Nanobody mutations at the interface with a RusA family endodeoxyribonuclease

The target was a RusA family crossover junction endodeoxyribonuclease from Alphaproteobacteria: MSVELEFPIEFVVQGTPVSLQAKRAEALKAWRTRVREASYSGLPEGHFSTDRPVSVTLYYFPDGQMQGDVDNIVKPVLDALCRHIYFDDHQVERVWVQKFEPGRLFEFRQPSKALSEALTGPKPLLYVRLGDDPTEGLV

The starting binder was this nanobody (VHH): QLQLVESGGGLVQAGGSLRLSCTASGSIDQMGWFRQGPGKEREFVAVIYSDGDYTYYVDSVKGRFTISRDNAKNTLYLQMNSLKSEDTAVYYCAARGRFGGKATTYWGKGTRVTVSS

Computed backbone of the complex, before any changes:
Amino acid sequence: MSVELEFPIEFVVQGTPVSLQAKRAEALKAWRTRVREASYSGLPEGHFSTDRPVSVTLYYFPDGQMQGDVDNIVKPVLDALCRHIYFDDHQVERVWVQKFEPGRLFEFRQPSKALSEALTGPKPLLYVRLGDDPTEGLV
Amino acid sequence: QLQLVESGGGLVQAGGSLRLSCTASGSIDQMGWFRQGPGKEREFVAVIYSDGDYTYYVDSVKGRFTISRDNAKNTLYLQMNSLKSEDTAVYYCAARGRFGGKATTYWGKGTRVTVSS
């Protein structure tokens, strides 16, 4: 049996992401726990952390106009995955974060099963993808 | 090279308890337990990270098994309670650490647990 992670790793986290600026430490801890628990849907049973460089894509789908800045949701998610999917955050080579508020038109070409689930699922939610090619999508 | 030595396996009646130990020859980032039942593939049981804050378990053992480690002794434990016949397996200690920036996985030889009705 292989314990090595295979990429991409994709999952959906239900709820509103907690900002790094959150005034309640309990909310931040609970959010990181939710991210970690949701990640199991995209992971094999029995994994150890990867030592490979990783890229991270975060698509946030709020149920209305987003409160706060989109970049403030990044660090709590990366912390939740540290010492779980990867050993430390120096392995994260690229982060793409984008919000998709209702009432605006977006097109996703050939979305994965997980992204399709996010697009049609109840909002708010966060779609997360980890890849092993940090040059993916360079223009 | 890191060496892992398991102990604590044996014969136990269903509903009983058993504690497995695994001693590592050095410090390591992540440790876990895997098991292989008769005629089955090796499966994940539980993992723990070096600081002990993060653990997770396969669903079939949640609430019954507890993974822990003693970093001063480089020792990993698995407390197994409310044992079922389905828990009969060879239990393997595994560890994953970085050496020269590359992660390497180490395996113990296993310790046998037999749960009788």
């Amino acid at each position: 049996m292989s314990v090595e992670l295979e990429f991409p790793i994709e999952f959906v986290v239900q709820g509103t992401p907690v900002s790094l600026q959150a005034k309640r430490a309990e909310a931040l801890k609970a959010w990181r726990t939710r991210v970690r628990e949701a990640s199991y849907s995209g992971l094999p049973e029995g994994h150890f952390s990867t030592d490979r460089p990783v890229s991270v894509t975060l698509y946030y789908f709020p149920d209305g106009q987003m409160q706060g800045d989109v970049d403030n949701i990044v660090k709590p998610v990366l912390d939740a995955l540290c010492r779980h999917i990867y050993f430390d955050d120096h392995q994260v080579e690229r982060v793409w974060v984008q919000k998709f508020e209702p009432g605006r038109l977006f097109e996703f070409r050939q979305p994965s099963k997980a992204l399709s689930e996010a697009l049609t699922g109840p909002k708010p939610l966060l779609y997360v993808r980890l890849g092993d090619d940090p040059t993916e999508g360079l223009v | 090279q890191l060496q892992l030595v398991e102990s604590g396996g044996g014969l136990v009646q269903a509903g009983g308890s058993l504690r497995l130990s695994c001693t590592a020859s050095g410090s390591i980032d992540q440790m876990g337990w895997f098991r292989q039942g008769p005629g089955k593939e090796r499966e994940f049981v539980a993992v723990i990270y070096s600081d002990g804050d993060y653990t997770y378990y396969v669903d079939s053992v949640k609430g019954r098994f507890t993974i822990s480690r003693d970093n001063a002794k480089n020792t990993l434990y698995l407390q197994m309670n409310s044992l079922k016949s389905e828990d009969t397996a060879v239990y393997y200690c595994a560890a994953r650490g970085r050496f020269g920036g590359k992660a390497t996985t180490y395996w113990g030889k296993g310790t046998r647990v037999t749960v009788s009705s």

The site combined a helical stretch of the target (T33, R36, E37 and Y40) with loop residues, including the N terminus, E45, G46, F48, S49, D51, R83, H84 and F87. Target F48 initially lay among binder Q30, F34, V47, A94, R96 and T105. Numbering is sequential along each chain and follows no antibody scheme.

All structures and outcomes here came from computational prediction, and none was confirmed by experiment. Each mutant was made from and compared with the template, meaning the best design so far, beginning with the starting nanobody. All mutations were in the binder.

The first mutant combined Y49L, R98M and A103K. Y49 had rested against target R83 and H84, R98 had touched target F87 and formed a salt bridge with D88, and A103 had contacted target D51 and F87. Predicted affinity fell sharply. The mutant could not be placed reliably on the target, so the lost ring, the lost salt bridge and the added bulk all remained possible causes.

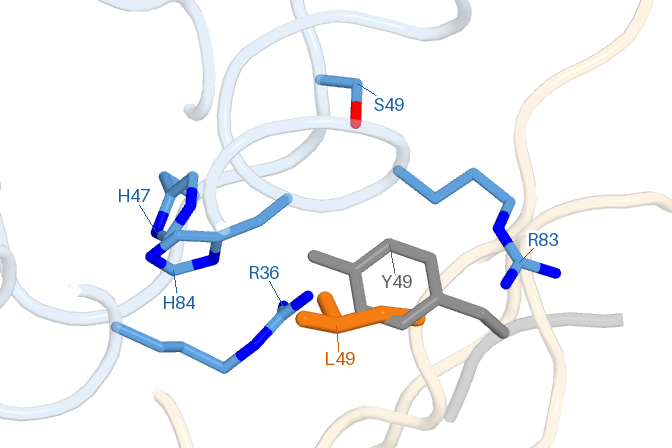
Y49L, laid onto the earlier design's pose, is shown with the old side chain in gray, the new one in orange and target R36, H47, S49, R83 and H84 in blue. These views use one predicted model apiece and draw its polar contacts as dashes; the text goes by what most predictions agree on, which may be fewer bonds.

Y49Q, Y56M and T105F came next. Besides Y49 at target R83 and H84, these altered Y56, which had touched target Y40, and T105, which had met target V3 and F48. The mutant was predicted to bind far worse. No dependable complex emerged, and the effect of removing two tyrosines could not be separated from that of enlarging position 105.

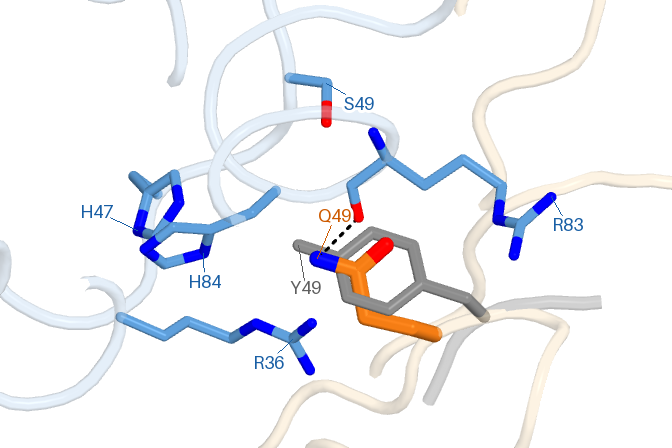
Y49Q is shown with target H47, R83 and H84.

A94L and R96F changed two neighbors of target F48. R96 had also formed a salt bridge with target E4 and a hydrogen bond to the backbone of target S49. The pair came out far behind in the prediction, with no trustworthy binding geometry. Although hydrophobic groups generally suit a phenylalanine, a branched leucine and a rigid ring may have left it too little room.

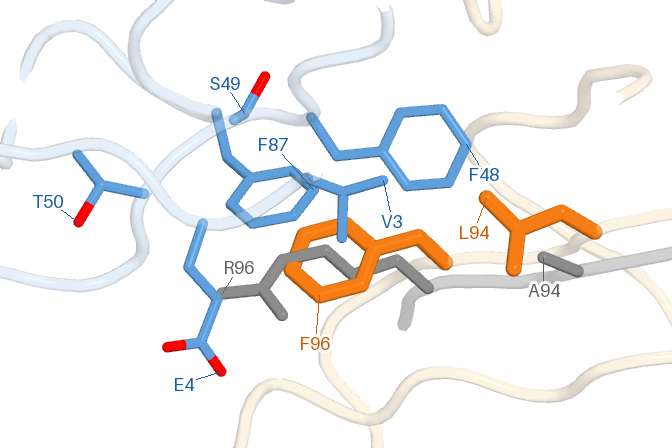
R96F and A94L are shown around target E4, F48 and S49.

Another mutant carried Q30Y, R96Y and T105S. All three original residues had contacted target F48, and Q30 and R96 had hydrogen bonded to target S49. These mutations were predicted to weaken binding greatly. The binder's placement was uncertain, but crowding by the new rings near target F48 was a plausible cause.

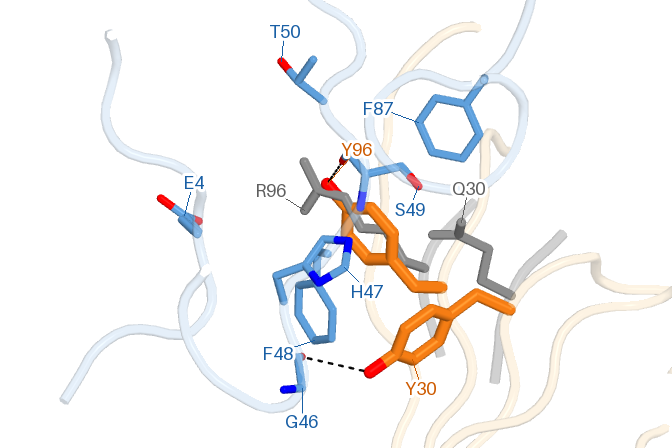
R96Y and Q30Y appear beside target F48, S49 and F87.

Y49Q was then joined by Y54W and A103P. In the template, Y49 had met target R83 and H84, Y54 had lain against target R36, and the backbone of A103 had hydrogen bonded to target D51. Predicted affinity dropped steeply, leaving no reliable structure to inspect. Proline restricts the backbone and lacks an amide hydrogen, so it may have disturbed that bond, though either other mutation could have contributed.

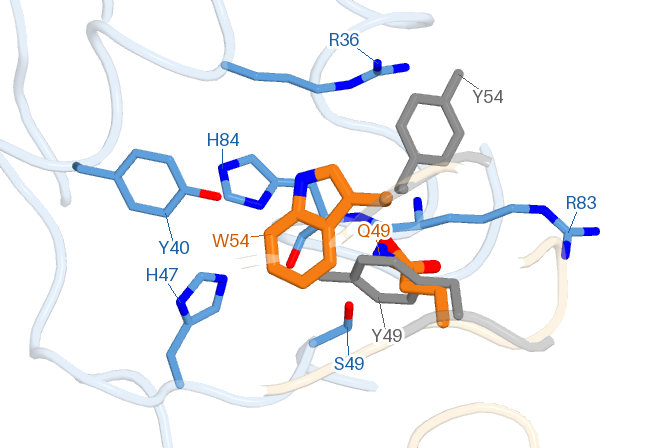
Y49Q and Y54W are shown with target R36, Y40, R83 and H84.

Q30D, M31A and R96G shortened three side chains near target F48. M31 had only grazed it, whereas Q30 and R96 had also bonded to target S49, and R96 to target E4. Predicted binding was about unchanged, and the template stayed. D30 kept the glutamine's contacts, G96 gave up nearly all of the arginine's, and binder S50 gained a hydrogen bond to target R83. The arginine therefore appeared dispensable, at least in this combination.

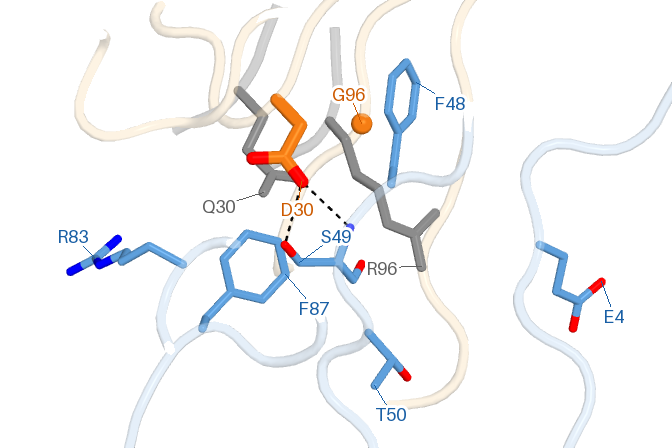
Q30D and R96G are shown near target E4, F48, S49 and R83.

The next mutant combined Y49R, R96W and K102S. Y49 had adjoined target R83 and H84, R96 had engaged target E4, F48 and S49, and K102 had scarcely reached target D51. It was predicted to bind much worse, and its position on the target was unresolved. A positive charge facing target R83 and an indole crowding target F48 were both possible liabilities.

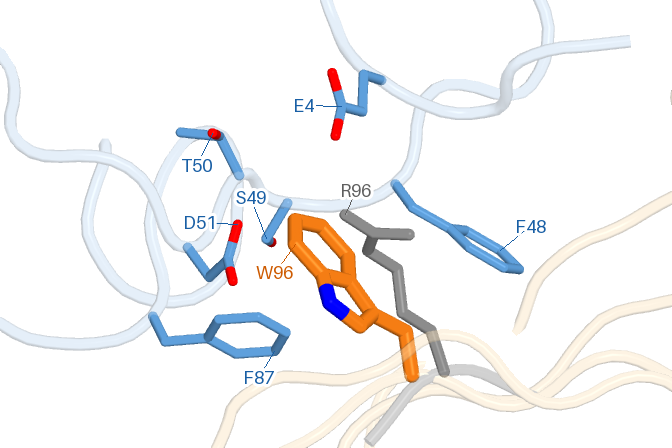
R96W is shown with target E4, F48, S49 and F87.

R98L and T105I replaced the arginine that had engaged target F87 and D88 and the threonine beside target V3 and F48. Together they were predicted to diminish binding. L98 still touched target F87 but had no salt bridge, while I105 kept the threonine's partners. The cost could have come from the missing charge pair or from exchanging a hydroxyl for a larger nonpolar group.

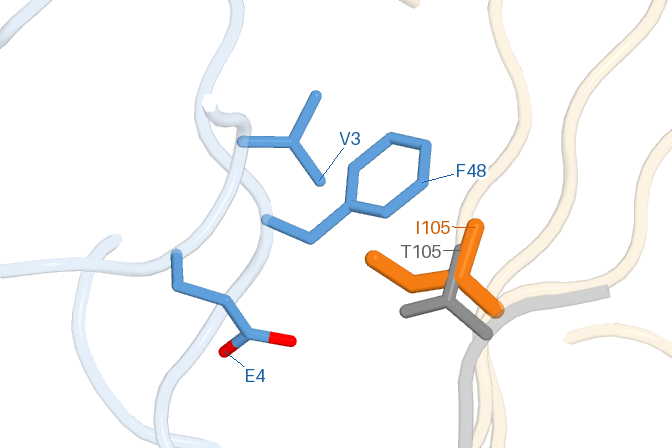
T105I appears next to target V3, E4 and F48.

Q30N and D51W followed. Q30 had contacted target F48 and S49, and the binder's D51 had formed a salt bridge with target R83. This mutant came out far behind in the prediction and had no credible docked arrangement. Replacing an acid with a bulky indole seemed the likelier cause, since the similarly short aspartate had been tolerated at position 30, but neither mutation was tested alone.

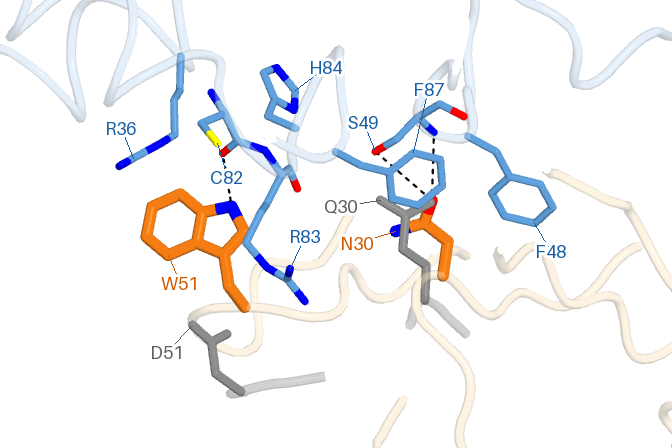
Q30N and D51W are shown among target F48, S49, R83 and H84.

Y49N and K102M altered the tyrosine against target R83 and H84 and the lysine at the fringe of target D51. Predicted affinity fell a long way, and no contacts could be assigned with confidence. Because the lysine had made so little contact, suspicion fell mainly on losing the ring at position 49.

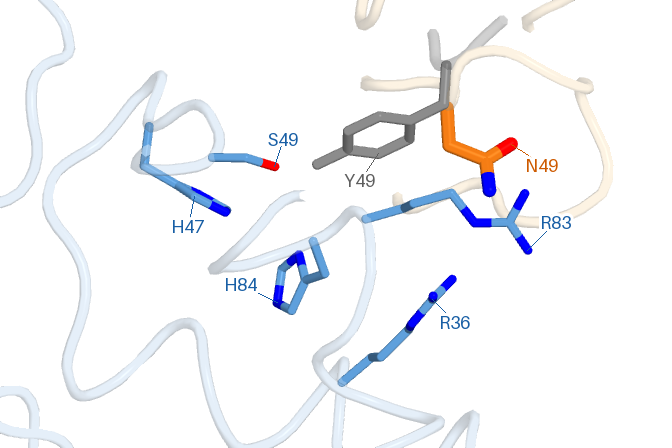
Y49N is shown facing target H47, R83 and H84.

G52D, R96A and R98L were made together. G52 had lacked a steady partner, R96 had contacted target E4, F48 and S49, and R98 had contacted target F87 and D88. The combination was predicted to strengthen binding and became the template. D52 formed a salt bridge with target R36, A96 sat against target F48, and L98 met target D51 and F87. The new charge pair and a compact side chain at position 96 plausibly outweighed the lost salt bridges, although their shares were unknown.

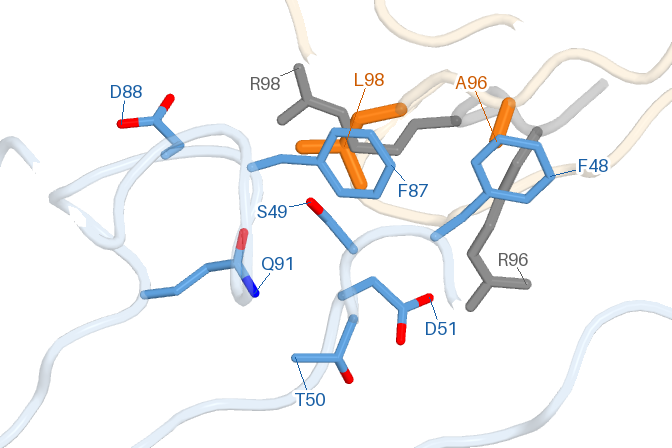
R96A and R98L are shown with target F48, D51, F87 and D88.

On this template, D52W, A94W and A103K replaced the acid paired with target R36, the alanine at target F48 and the alanine at target D51 and F87. They were predicted to diminish binding greatly. W52 touched target R32, W94 contacted target F48, and K103 gained a salt bridge with target E4. However, the bridge to target R36 vanished, and binder Q30, F34 and V47 all lost target F48. The added bulk seemed to have disrupted the fit around that ring despite making new contacts.

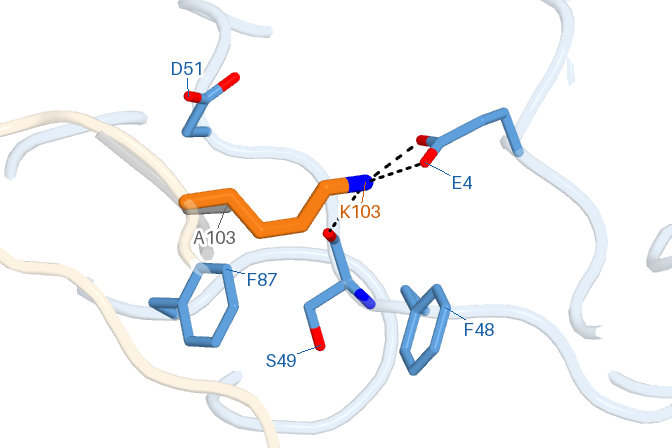
A103K is shown near target E4, F48, S49 and D51.

Q30E and Y49F were tried next. In the current template, Q30 had touched target F48 and F87 and hydrogen bonded to S49 and the R83 backbone, while Y49 had contacted target H47 and H84, with hydrogen bonds to H47. The mutant came out about level in the prediction and was not kept. E30 preserved the bonds to target S49, and F49 stayed against both histidines, suggesting that the ring mattered more than its hydroxyl.

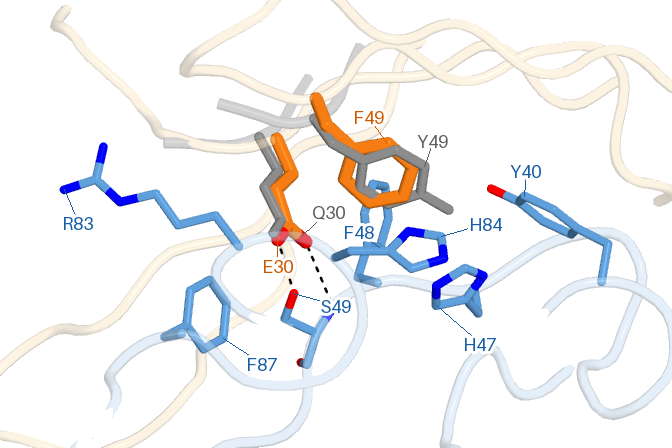
Q30E and Y49F are shown with target H47, F48, S49 and H84.

Q30E was also combined with S50G and G97V. Q30 had held target F48, S49 and F87, S50 had leaned on target R83, and G97 had brushed target F87. Predicted affinity hardly moved, so the template remained. E30 again bonded to target S49, G50 made only marginal contact with target R83, and V97 found no steady partner. The serine's contact did not appear essential.

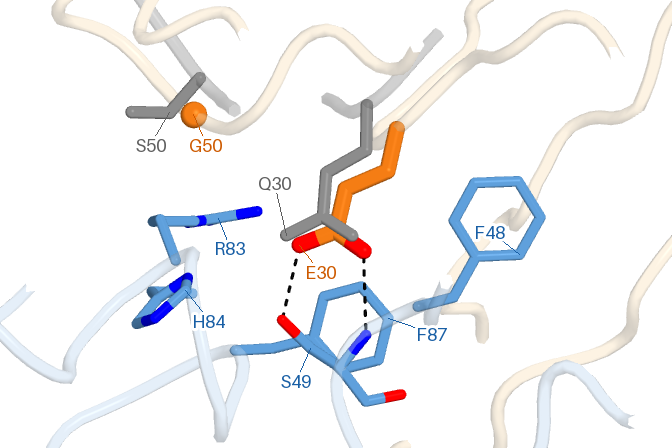
Q30E and S50G appear beside target F48, S49, R83 and F87.

D29E, A96L and T105M each lengthened a side chain. D29 had lightly touched target R83 and F87, and A96 and T105 had flanked target F48. The mutant was predicted to bind far worse. E29 formed a salt bridge with target R83, L96 reached target F87 and M105 reached target V3, while binder Q30 lost target F87 and L98 lost target D51. These contacts did not explain so large a fall, though crowding near target F48 would fit earlier mutants.

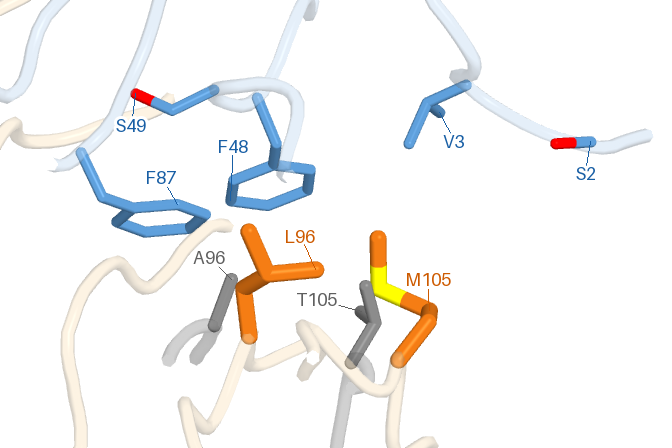
A96L and T105M are shown around target V3, F48 and F87.

Another combination was Q30E, Y49F and S50G. The original residues had chiefly engaged target F48 and S49, target H47 and H84, and target R83, respectively. Predicted affinity rose, and this mutant became the template. E30 and F49 kept those main partners, G50 largely withdrew from target R83, and binder Y54 gained a hydrogen bond to target E37. Adding S50G had turned the neutral Q30E and Y49F pair into a gain, perhaps by letting the loop adjust. The benefit seemed to depend on context, since none had appeared alongside Q30E and G97V.

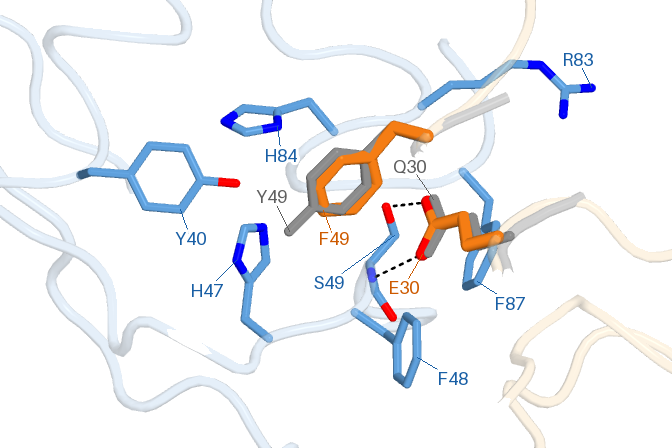
Q30E and Y49F are shown among target Y40, H47, S49, R83 and H84.

M31S and K102R changed residues that had made only glancing contact with target F48 and D51, respectively. The pair was predicted to boost binding and was carried forward. Both new side chains remained peripheral, but binder D29 and E30 settled against target R83, and F49 exchanged target H47 for R36. Binder V47 lost target F48, and Y54 lost its hydrogen bond to target E37. Direct contacts did not account for the gain, which may have reflected a small shift across the interface.

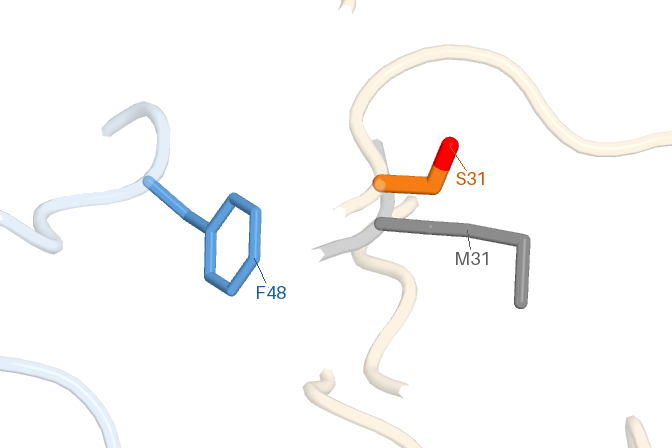
M31S is shown beside target F48.

That mutant was the best overall, carrying Q30E, M31S, Y49F, S50G, G52D, R96A, R98L and K102R. It came out far ahead of the starting nanobody in the prediction, with a confidently modelled interface. Its sequence was: QLQLVESGGGLVQAGGSLRLSCTASGSIDESGWFRQGPGKEREFVAVIFGDDDYTYYVDSVKGRFTISRDNAKNTLYLQMNSLKSEDTAVYYCAAAGLFGGRATTYWGKGTRVTVSS

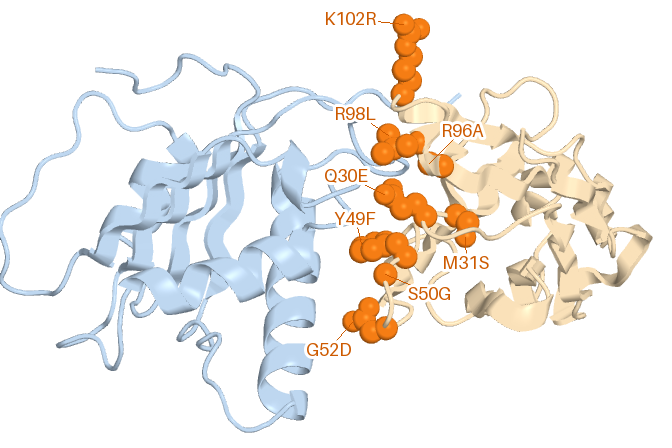
The whole final complex is shown with the target in pale blue, the binder in pale orange and the side chains that differ from the start as orange spheres.

The predictions favored a binder that enclosed target F48 without crowding it, using F34, small alanines at 94 and 96, and threonine at 105. Position 30 suited a glutamine or an acid able to hydrogen bond to target S49. Position 49 suited tyrosine or phenylalanine against target H84, and acids at 29 and 52 complemented target R83 and R36. Binder Y54 and Y56 covered the target helix, F44 met target E45 and G46, and L98 and A103 lay against target F87, with the A103 backbone bonded to target D51. G50, S31 and R102 were favored in the combinations tested, despite little direct contact.

The predictions disfavored mutants with a nonaromatic residue at 49, leucine or an aromatic ring at 94 or 96, a larger hydrophobic residue at 105, lysine or proline at 103, or tryptophan in place of the binder's acids at 51 or 52. Because every mutant carried several mutations, these warnings were best supported where the pattern recurred most, in the loss of the ring at 49 and in hydrophobic bulk around target F48.